# Fitting an antibody to a DUF861 protein

The site on this DUF861 domain-containing protein from Alphaproteobacteria poses a mixed chemical problem. Its strands display aromatic and aliphatic side chains that invite burial, but nearby lie acidic groups that need polar partners if they lose their water. The binder, an antibody Fv, has to accommodate both. All structures and outcomes here are computed, and none comes from a binding experiment.

Target: MTETRLDYERDGTTYVGEWAADVGAWRVHYDEWEFCHVLEGVCELTPDGGAPQRYTAGDSFVIEPGFSGVWRVVEPMRKRFVVRIG

Starting antibody: VH: QVQLVQSGGEVKKPGASVKVSCKASGYLSTSVSISWVRQAPGQGLEWMGWIRVRNGETNYEQKFQGRVTMTTDTSTGTAYMELRSLTSDDTAVYYCARTVDILSPHLLPFGMDVWGQGTTVTVSS VL: DIQLTQSPDSLAVSLGERATINCKSSQSLLDEGQKINYLAWYQQKPGQPPKLLIYWANFRKSGVPDRFSGSGSGTDFTLTISSLQAEDVAVYYCQQIYSDRYTFGGGTKVDIK

Predicted structure:
Amino acid sequence: MTETRLDYERDGTTYVGEWAADVGAWRVHYDEWEFCHVLEGVCELTPDGGAPQRYTAGDSFVIEPGFSGVWRVVEPMRKRFVVRIG
Amino acid sequence: QVQLVQSGGEVKKPGASVKVSCKASGYLSTSVSISWVRQAPGQGLEWMGWIRVRNGETNYEQKFQGRVTMTTDTSTGTAYMELRSLTSDDTAVYYCARTVDILSPHLLPFGMDVWGQGTTVTVSS
Amino acid sequence: DIQLTQSPDSLAVSLGERATINCKSSQSLLDEGQKINYLAWYQQKPGQPPKLLIYWANFRKSGVPDRFSGSGSGTDFTLTISSLQAEDVAVYYCQQIYSDRYTFGGGTKVDIK
Repeated sequence: MTETRLDYERDGTTYVGEWAADVGAWRVHYDEWEFCHVLEGVCELTPDGGAPQRYTAGDSFVIEPGFSGVWRVVEPMRKRFVVRIG
Repeated sequence: QVQLVQSGGEVKKPGASVKVSCKASGYLSTSVSISWVRQAPGQGLEWMGWIRVRNGETNYEQKFQGRVTMTTDTSTGTAYMELRSLTSDDTAVYYCARTVDILSPHLLPFGMDVWGQGTTVTVSS
Repeated sequence: DIQLTQSPDSLAVSLGERATINCKSSQSLLDEGQKINYLAWYQQKPGQPPKLLIYWANFRKSGVPDRFSGSGSGTDFTLTISSLQAEDVAVYYCQQIYSDRYTFGGGTKVDIK
């Protein structure tokens, strides 16, 4: 189960909001740029062919365009995000 | 900031085909789908189908299945819609429009947020 | 396919008064997991492409005046223009993107009385 709250969008290119999710995992591919700031919980991002990168409350990270791998929520989490497309 | 610019209007005879282009300013992101929507004179909006830029997957409205082909050329940032076997009922303005389909687990599609200016296709003898 | 029925087909409202447009879906547009209704509202002025006003039933797109608001959930949705302005004369459409095969409502023409 996931929830998204969109707080801001501009010009069809920039989106800011909050996302929450229960434990789960999804295969993803990013053509977009995303900044994440974890508010609570634990996630891991595992690049294809790479090692998991683990993030917990208080951590910030960027997902660059071209990322392919697995988005895993290890403990129910909530984050703030900024996404840019185009 | 993002713009979709469509090819110019066309006059066609019944039985011909038309191919309308839709070029994105900058590049056509693989995080979007392009829908084609038409509007006959004095009528409402009619969704024709979409193409997902990432993989070329298409979904066509049933009435156009077999007559329509949607493609993209990512090297030029352009989407195309070809409609074959035209009749006078196909006289309409044809729009392209994008929907954001971000594959990250949190951003969801929300509608057609950028539209082309429209291309008038007139089918007459 | 999901059918959207708009009402009324046309409406005339005095400047500064409230305009209310309804959209009814043949099935629920609520994604229970995301708590999102996949319903959008568009404004189309003569000779122009449609313009997105409202998405997810009640989220106003940036740059859209505060007098536009969306409400409703499940199968029944409303677009409200709280104080009609001259530039709001247009045709308004609802649209669903709940399914992979999108559909539009038939449109509601709004005029000044």

Residues are numbered sequentially along each chain, without an antibody numbering scheme. Each variant is built on the current lead, the best design so far.

## Heavy Thr30 to Asn

Heavy Thr30, in CDR-H1, touches and hydrogen-bonds to target Asp31. Relative to the starting antibody, Asn does not alter the predicted association. It keeps the contact without the hydrogen bond, which suggests that this bond contributes little.

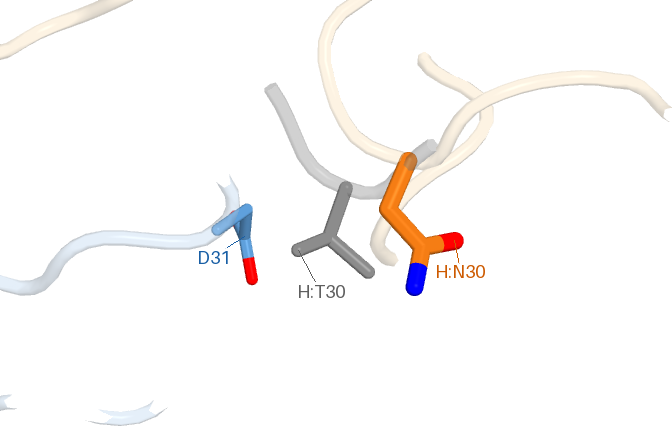
Heavy Thr30 to Asn beside target Asp31, with the old side chain gray, the new one orange and target residues blue. Throughout, dashed lines are the polar contacts of just the one model drawn; the text counts only contacts that most of the models share.

## Heavy His106 to Asn

In CDR-H3, heavy His106 rests against target Trp19 and Phe81 and hydrogen-bonds to Glu34 and, through its backbone, Thr4. With Asn in place, the binder is predicted to match the current lead. Asn retains target Thr4 and Phe81 and bonds to Lys79, perhaps offsetting the lost contacts.

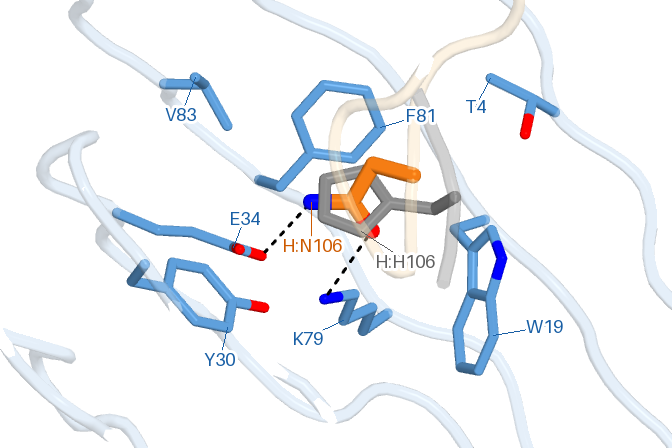
Heavy His106 to Asn among target Thr4, Trp19, Glu34, Lys79 and Phe81.

## Heavy Leu108 to Ile

Heavy Leu108, in CDR-H3, has no stable target contact. One would expect the Ile variant to bind about as tightly as the current lead. Ile reaches target Thr4, but other contacts disappear, including heavy Leu107 against target Tyr15, so gain and loss may cancel.

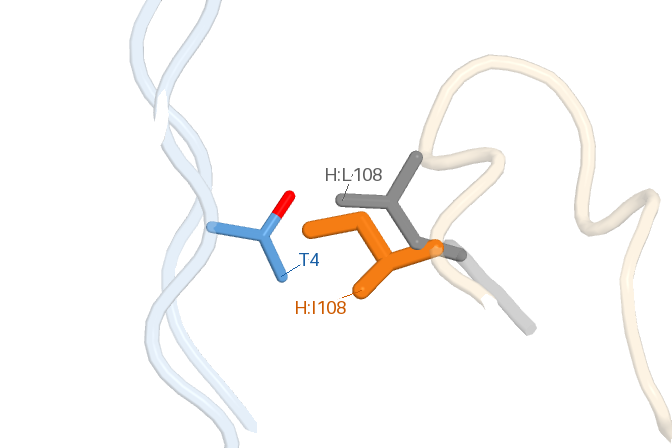
Heavy Leu108 to Ile beside target Thr4.

## Heavy Leu103 to Gln

Heavy Leu103, also in CDR-H3, only grazes target Glu32. With Gln, the binder ranks above the current lead in the predictions, and the mutation is kept.

Gln brushes target His29 and Asp31. Heavy Val100 and Asp113 gain contacts with target Tyr15, while heavy Thr30 loses its hydrogen bond and heavy Pro105 leaves target Trp71. An amide plausibly suits this polar edge better than a hydrocarbon does.

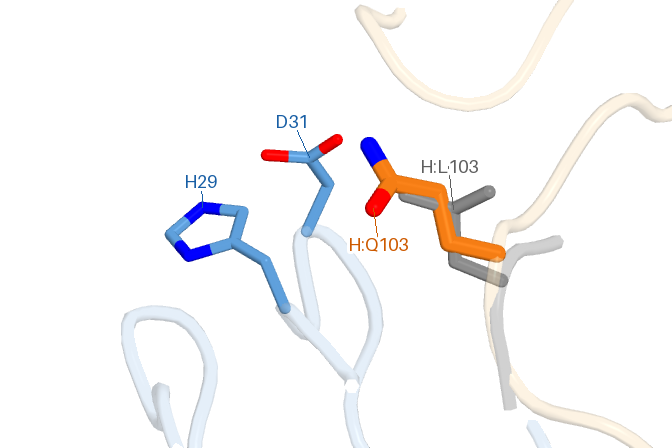
Heavy Leu103 to Gln near target His29 and Asp31.

## Heavy Leu107 to Tyr

Heavy Leu107 nestles against target Tyr15 and Val83 from CDR-H3. Relative to the current lead, Tyr weakens the computed association. It finds no lasting contact, and neighboring heavy His106 loses its backbone bond to target Thr4. Although hydrogen bonds form elsewhere, the ring seems too bulky for the space Leu occupies.

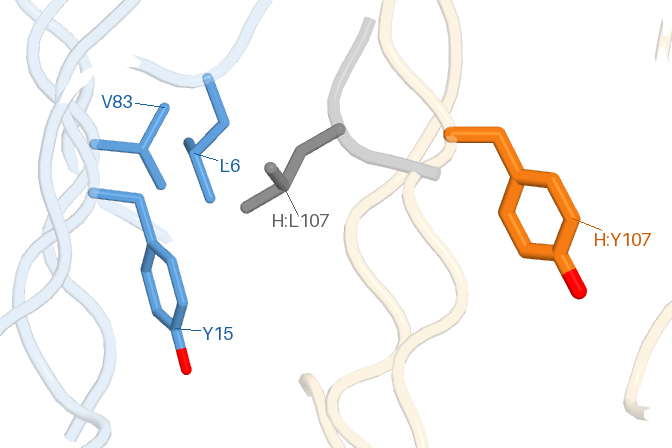
Heavy Leu107 to Tyr with target Leu6, Tyr15 and Val83.

## Light Ser62 to Thr

Light Ser62, in CDR-L2, touches and hydrogen-bonds to target Glu9. With Thr in place, the modelled binder matches the current lead. Thr preserves the hydroxyl and these interactions, and its added bond to Glu9 brings no evident benefit.

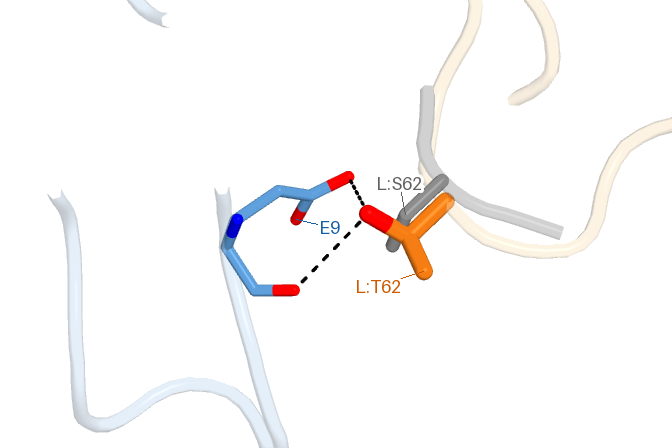
Light Ser62 to Thr beside target Glu9.

## Heavy Gln103 to Tyr

Heavy Gln103 lies at the fringe of target His29 and Asp31. One would expect the Tyr variant to bind more weakly than the current lead. Tyr only skims target His29 and Glu32, and heavy Val100 leaves target Tyr15, though heavy Pro105 gains a backbone bond to target Trp19. Since Gln outranks both Leu and Tyr, this position appears to prefer a flexible polar side chain.

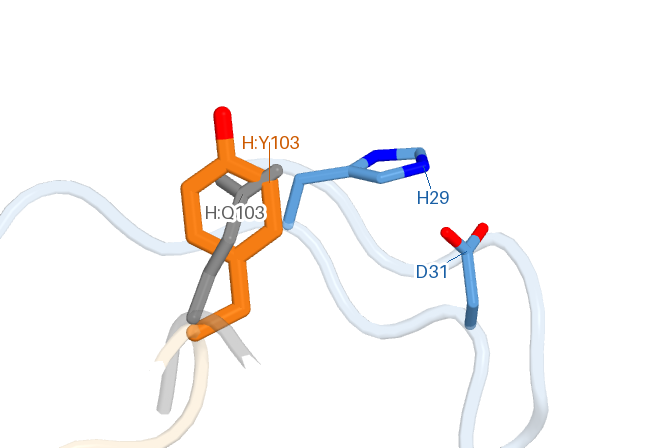
Heavy Gln103 to Tyr near target His29 and Asp31.

## Heavy Thr30 to Lys

In the current lead, heavy Thr30 touches target Asp31 without a hydrogen bond. With Lys, the binder is predicted to rank higher, and it becomes the current lead. The contacts do not explain this, as Lys simply rests against the same residue. Attraction to the acidic loop, which neutral Thr and Asn lack, is a reasonable inference, although no salt bridge appears.

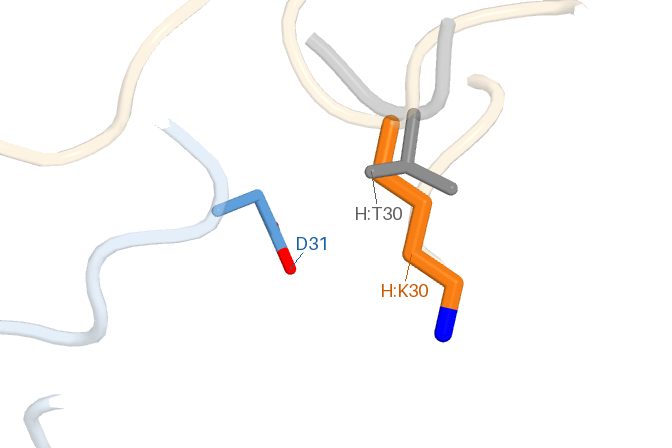
Heavy Thr30 to Lys beside target Asp31.

## Light Gly33 to Asp

Light Gly33, in CDR-L1, bonds backbone to backbone with target Thr2. Asp leaves the predicted association essentially unchanged. The bond gives way to glancing contact with target Met1 and Thr2, suggesting that little depends on it.

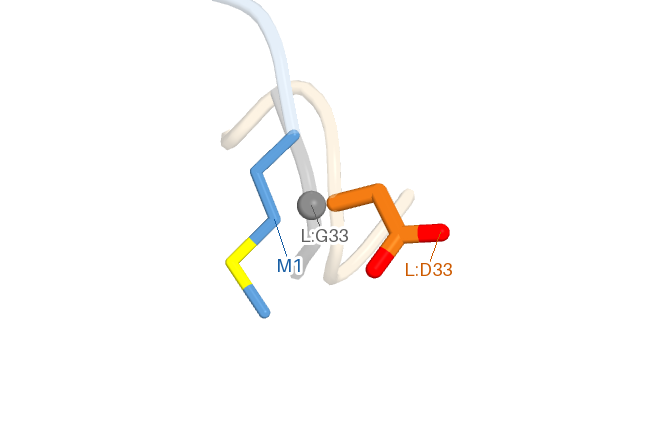
Light Gly33 to Asp near target Met1.

## Heavy Pro105 to Val and light Arg60 to Leu

Heavy Pro105, in CDR-H3, lies against target Trp26, while light Arg60, in CDR-L2, grazes target Glu9. With both mutations, the binder is predicted to underperform the current lead.

Light Leu60 makes no stable contact. Heavy Val105 meets target Thr4, Phe81 and Val83, and heavy His106 loses its contacts with target Tyr30, Trp71 and Lys79. A shifted loop may be responsible, but this variant cannot separate the mutations.

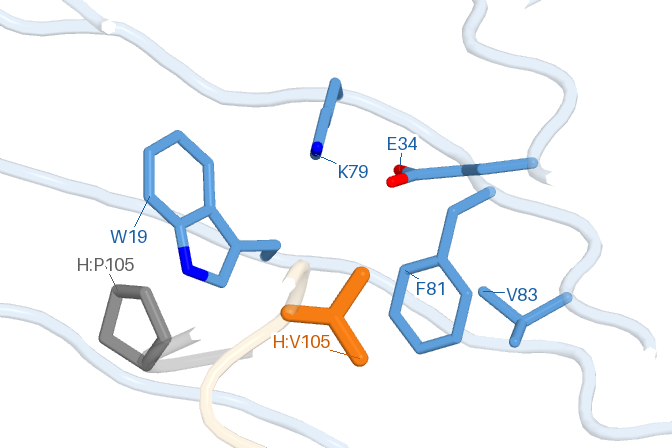
Heavy Pro105 to Val, with the old binder laid onto the new pose, among target Trp19, Glu34, Lys79, Phe81 and Val83.

## Heavy Pro105 to Val and heavy Pro109 to Arg

Heavy Pro105 again starts against target Trp26, while heavy Pro109, in the same loop, has no stable target contact. One would expect this variant to bind more tightly than the current lead, and both mutations are carried forward.

Val now settles among target Trp19, Val28 and Trp71, a good chemical match. Heavy Ile102 gains contact with target Tyr15 as heavy Arg98 loses its bond there. Arg109 finds no lasting partner on the target, so any contribution is probably indirect, through loop shape or charge.

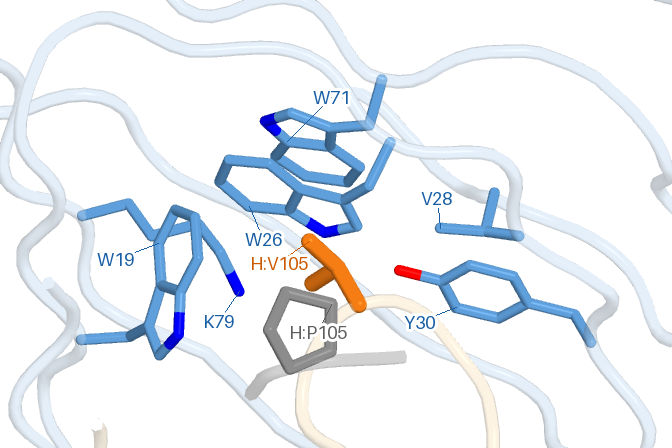
Heavy Pro105 to Val among target Trp19, Trp26, Val28 and Trp71.

## Light Arg60 to Leu

Light Arg60 now makes no persistent target contact. With Leu, the binder is predicted to rank alongside the current lead, and the new side chain is equally unengaged. This variant differs from the unfavorable Val105 and Leu60 pairing only by heavy Arg109, which implies that Arg109 helps, at least in that background.

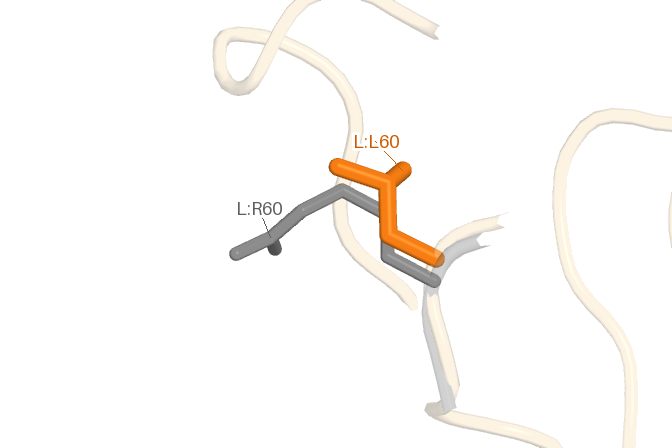
Light Arg60 to Leu, with no target residue close enough to draw.

## Light Gly33 to Asp on the current lead

The backbone of light Gly33 now bonds to both the backbone and side chain of target Thr2. Asp again does not alter the computed association. It merely brushes target Met1 and Thr2, reinforcing the inference that these bonds are dispensable.

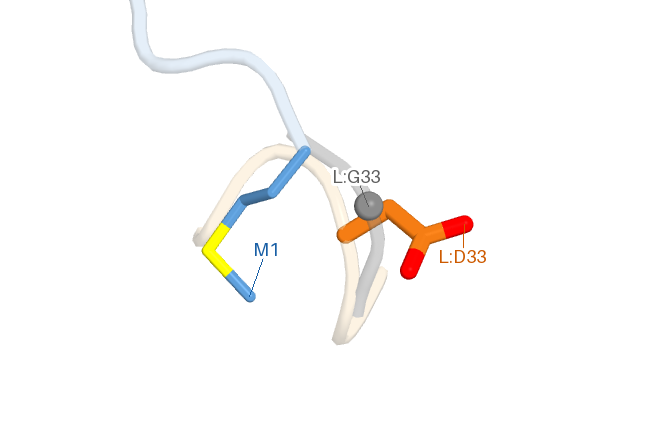
Light Gly33 to Asp near target Met1.

## Heavy Asn55 to Asp

Heavy Asn55, in CDR-H2, has no regular partner on the target. With Asp in place, the modelled binder matches the current lead. Asp finds no partner either, so its charge may be too distant to matter.

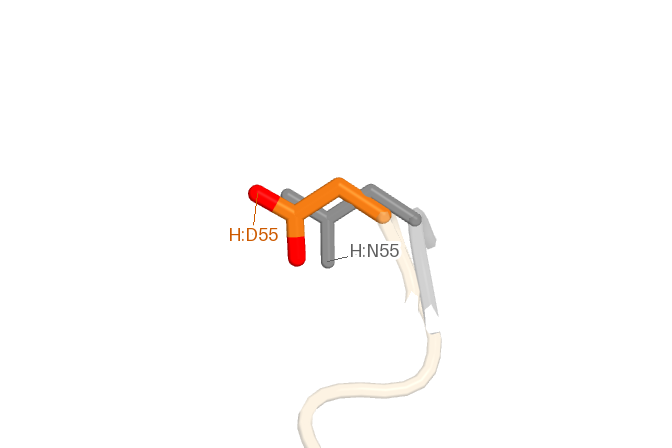
Heavy Asn55 to Asp, with no target residue close enough to draw.

## Light Ile36 to Leu

Light Ile36, in CDR-L1, does not consistently reach the target. One would expect the Leu variant to bind about as tightly as the current lead. Leu just reaches target Thr4, probably burying too little surface to help.

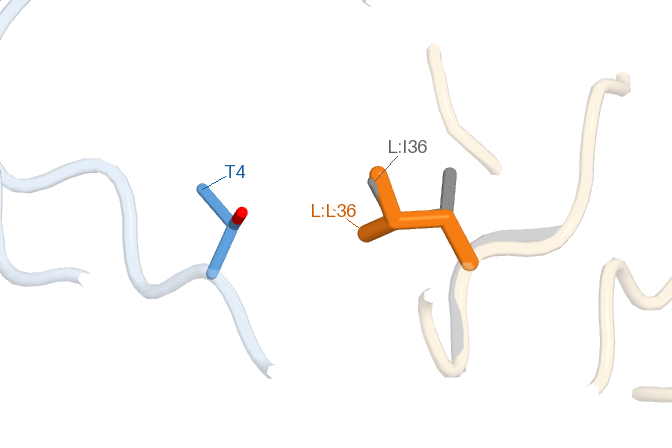
Light Ile36 to Leu near target Thr4.

## Heavy Arg54 to Gln and heavy Val100 to Leu

Heavy Arg54, in CDR-H2, forms a salt bridge with target Asp31, and heavy Val100, in CDR-H3, sits against target Tyr15 and Ile85. With both mutations, the binder is predicted to rank far below the current lead.

Leu keeps Val's partners, but Gln loses the bridge. Heavy Tyr27, Lys30 and Ser31 also lose interactions with target Gly86, Asp31 and Glu32, despite some gains in CDR-H3. The missing charge is a plausible cause, but the larger Leu could also displace the loops.

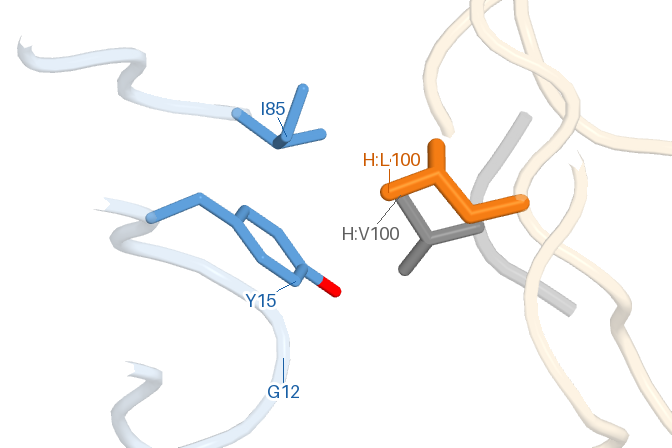
Heavy Val100 to Leu with target Gly12, Tyr15 and Ile85.

## The resulting antibody

The best design carries heavy Thr30 to Lys, Leu103 to Gln, Pro105 to Val and Pro109 to Arg. It is predicted to bind far better than the starting antibody, with moderate confidence in the modelled interface.

Final antibody: VH: QVQLVQSGGEVKKPGASVKVSCKASGYLSKSVSISWVRQAPGQGLEWMGWIRVRNGETNYEQKFQGRVTMTTDTSTGTAYMELRSLTSDDTAVYYCARTVDIQSVHLLRFGMDVWGQGTTVTVSS VL: DIQLTQSPDSLAVSLGERATINCKSSQSLLDEGQKINYLAWYQQKPGQPPKLLIYWANFRKSGVPDRFSGSGSGTDFTLTISSLQAEDVAVYYCQQIYSDRYTFGGGTKVDIK

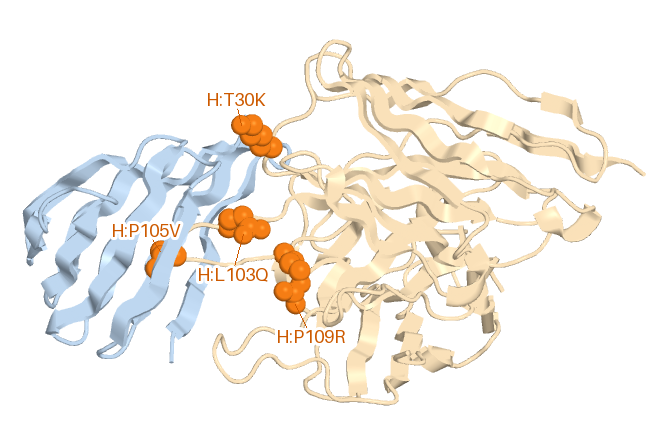
The whole final complex, with the target pale blue, the binder pale orange and side chains that differ from the start as orange spheres.

## What this target wants

The predictions favor positive side chains at heavy 30 and probably heavy 54, facing target Asp31, with a flexible polar residue at heavy 103. They also favor heavy Val105 against target Trp19, Val28 and Trp71, when accompanied by heavy Arg109.

Hydrophobic heavy Val100, Ile102 and Phe110 cover target Tyr15, while a polar His or Asn at heavy 106 can reach target Lys79. Aromatic light Tyr55, Trp56 and Phe59 surround target Leu6, and light Lys61 and a hydroxyl residue at light 62 hold target Glu9. Most of these roles rest on modelled contacts alone.

The predictions argue against Tyr at heavy 103 or 107, and against removing the charge at heavy 54 while enlarging heavy 100. Single mutations at the light chain's fringe appear tolerated but offer no predicted gain.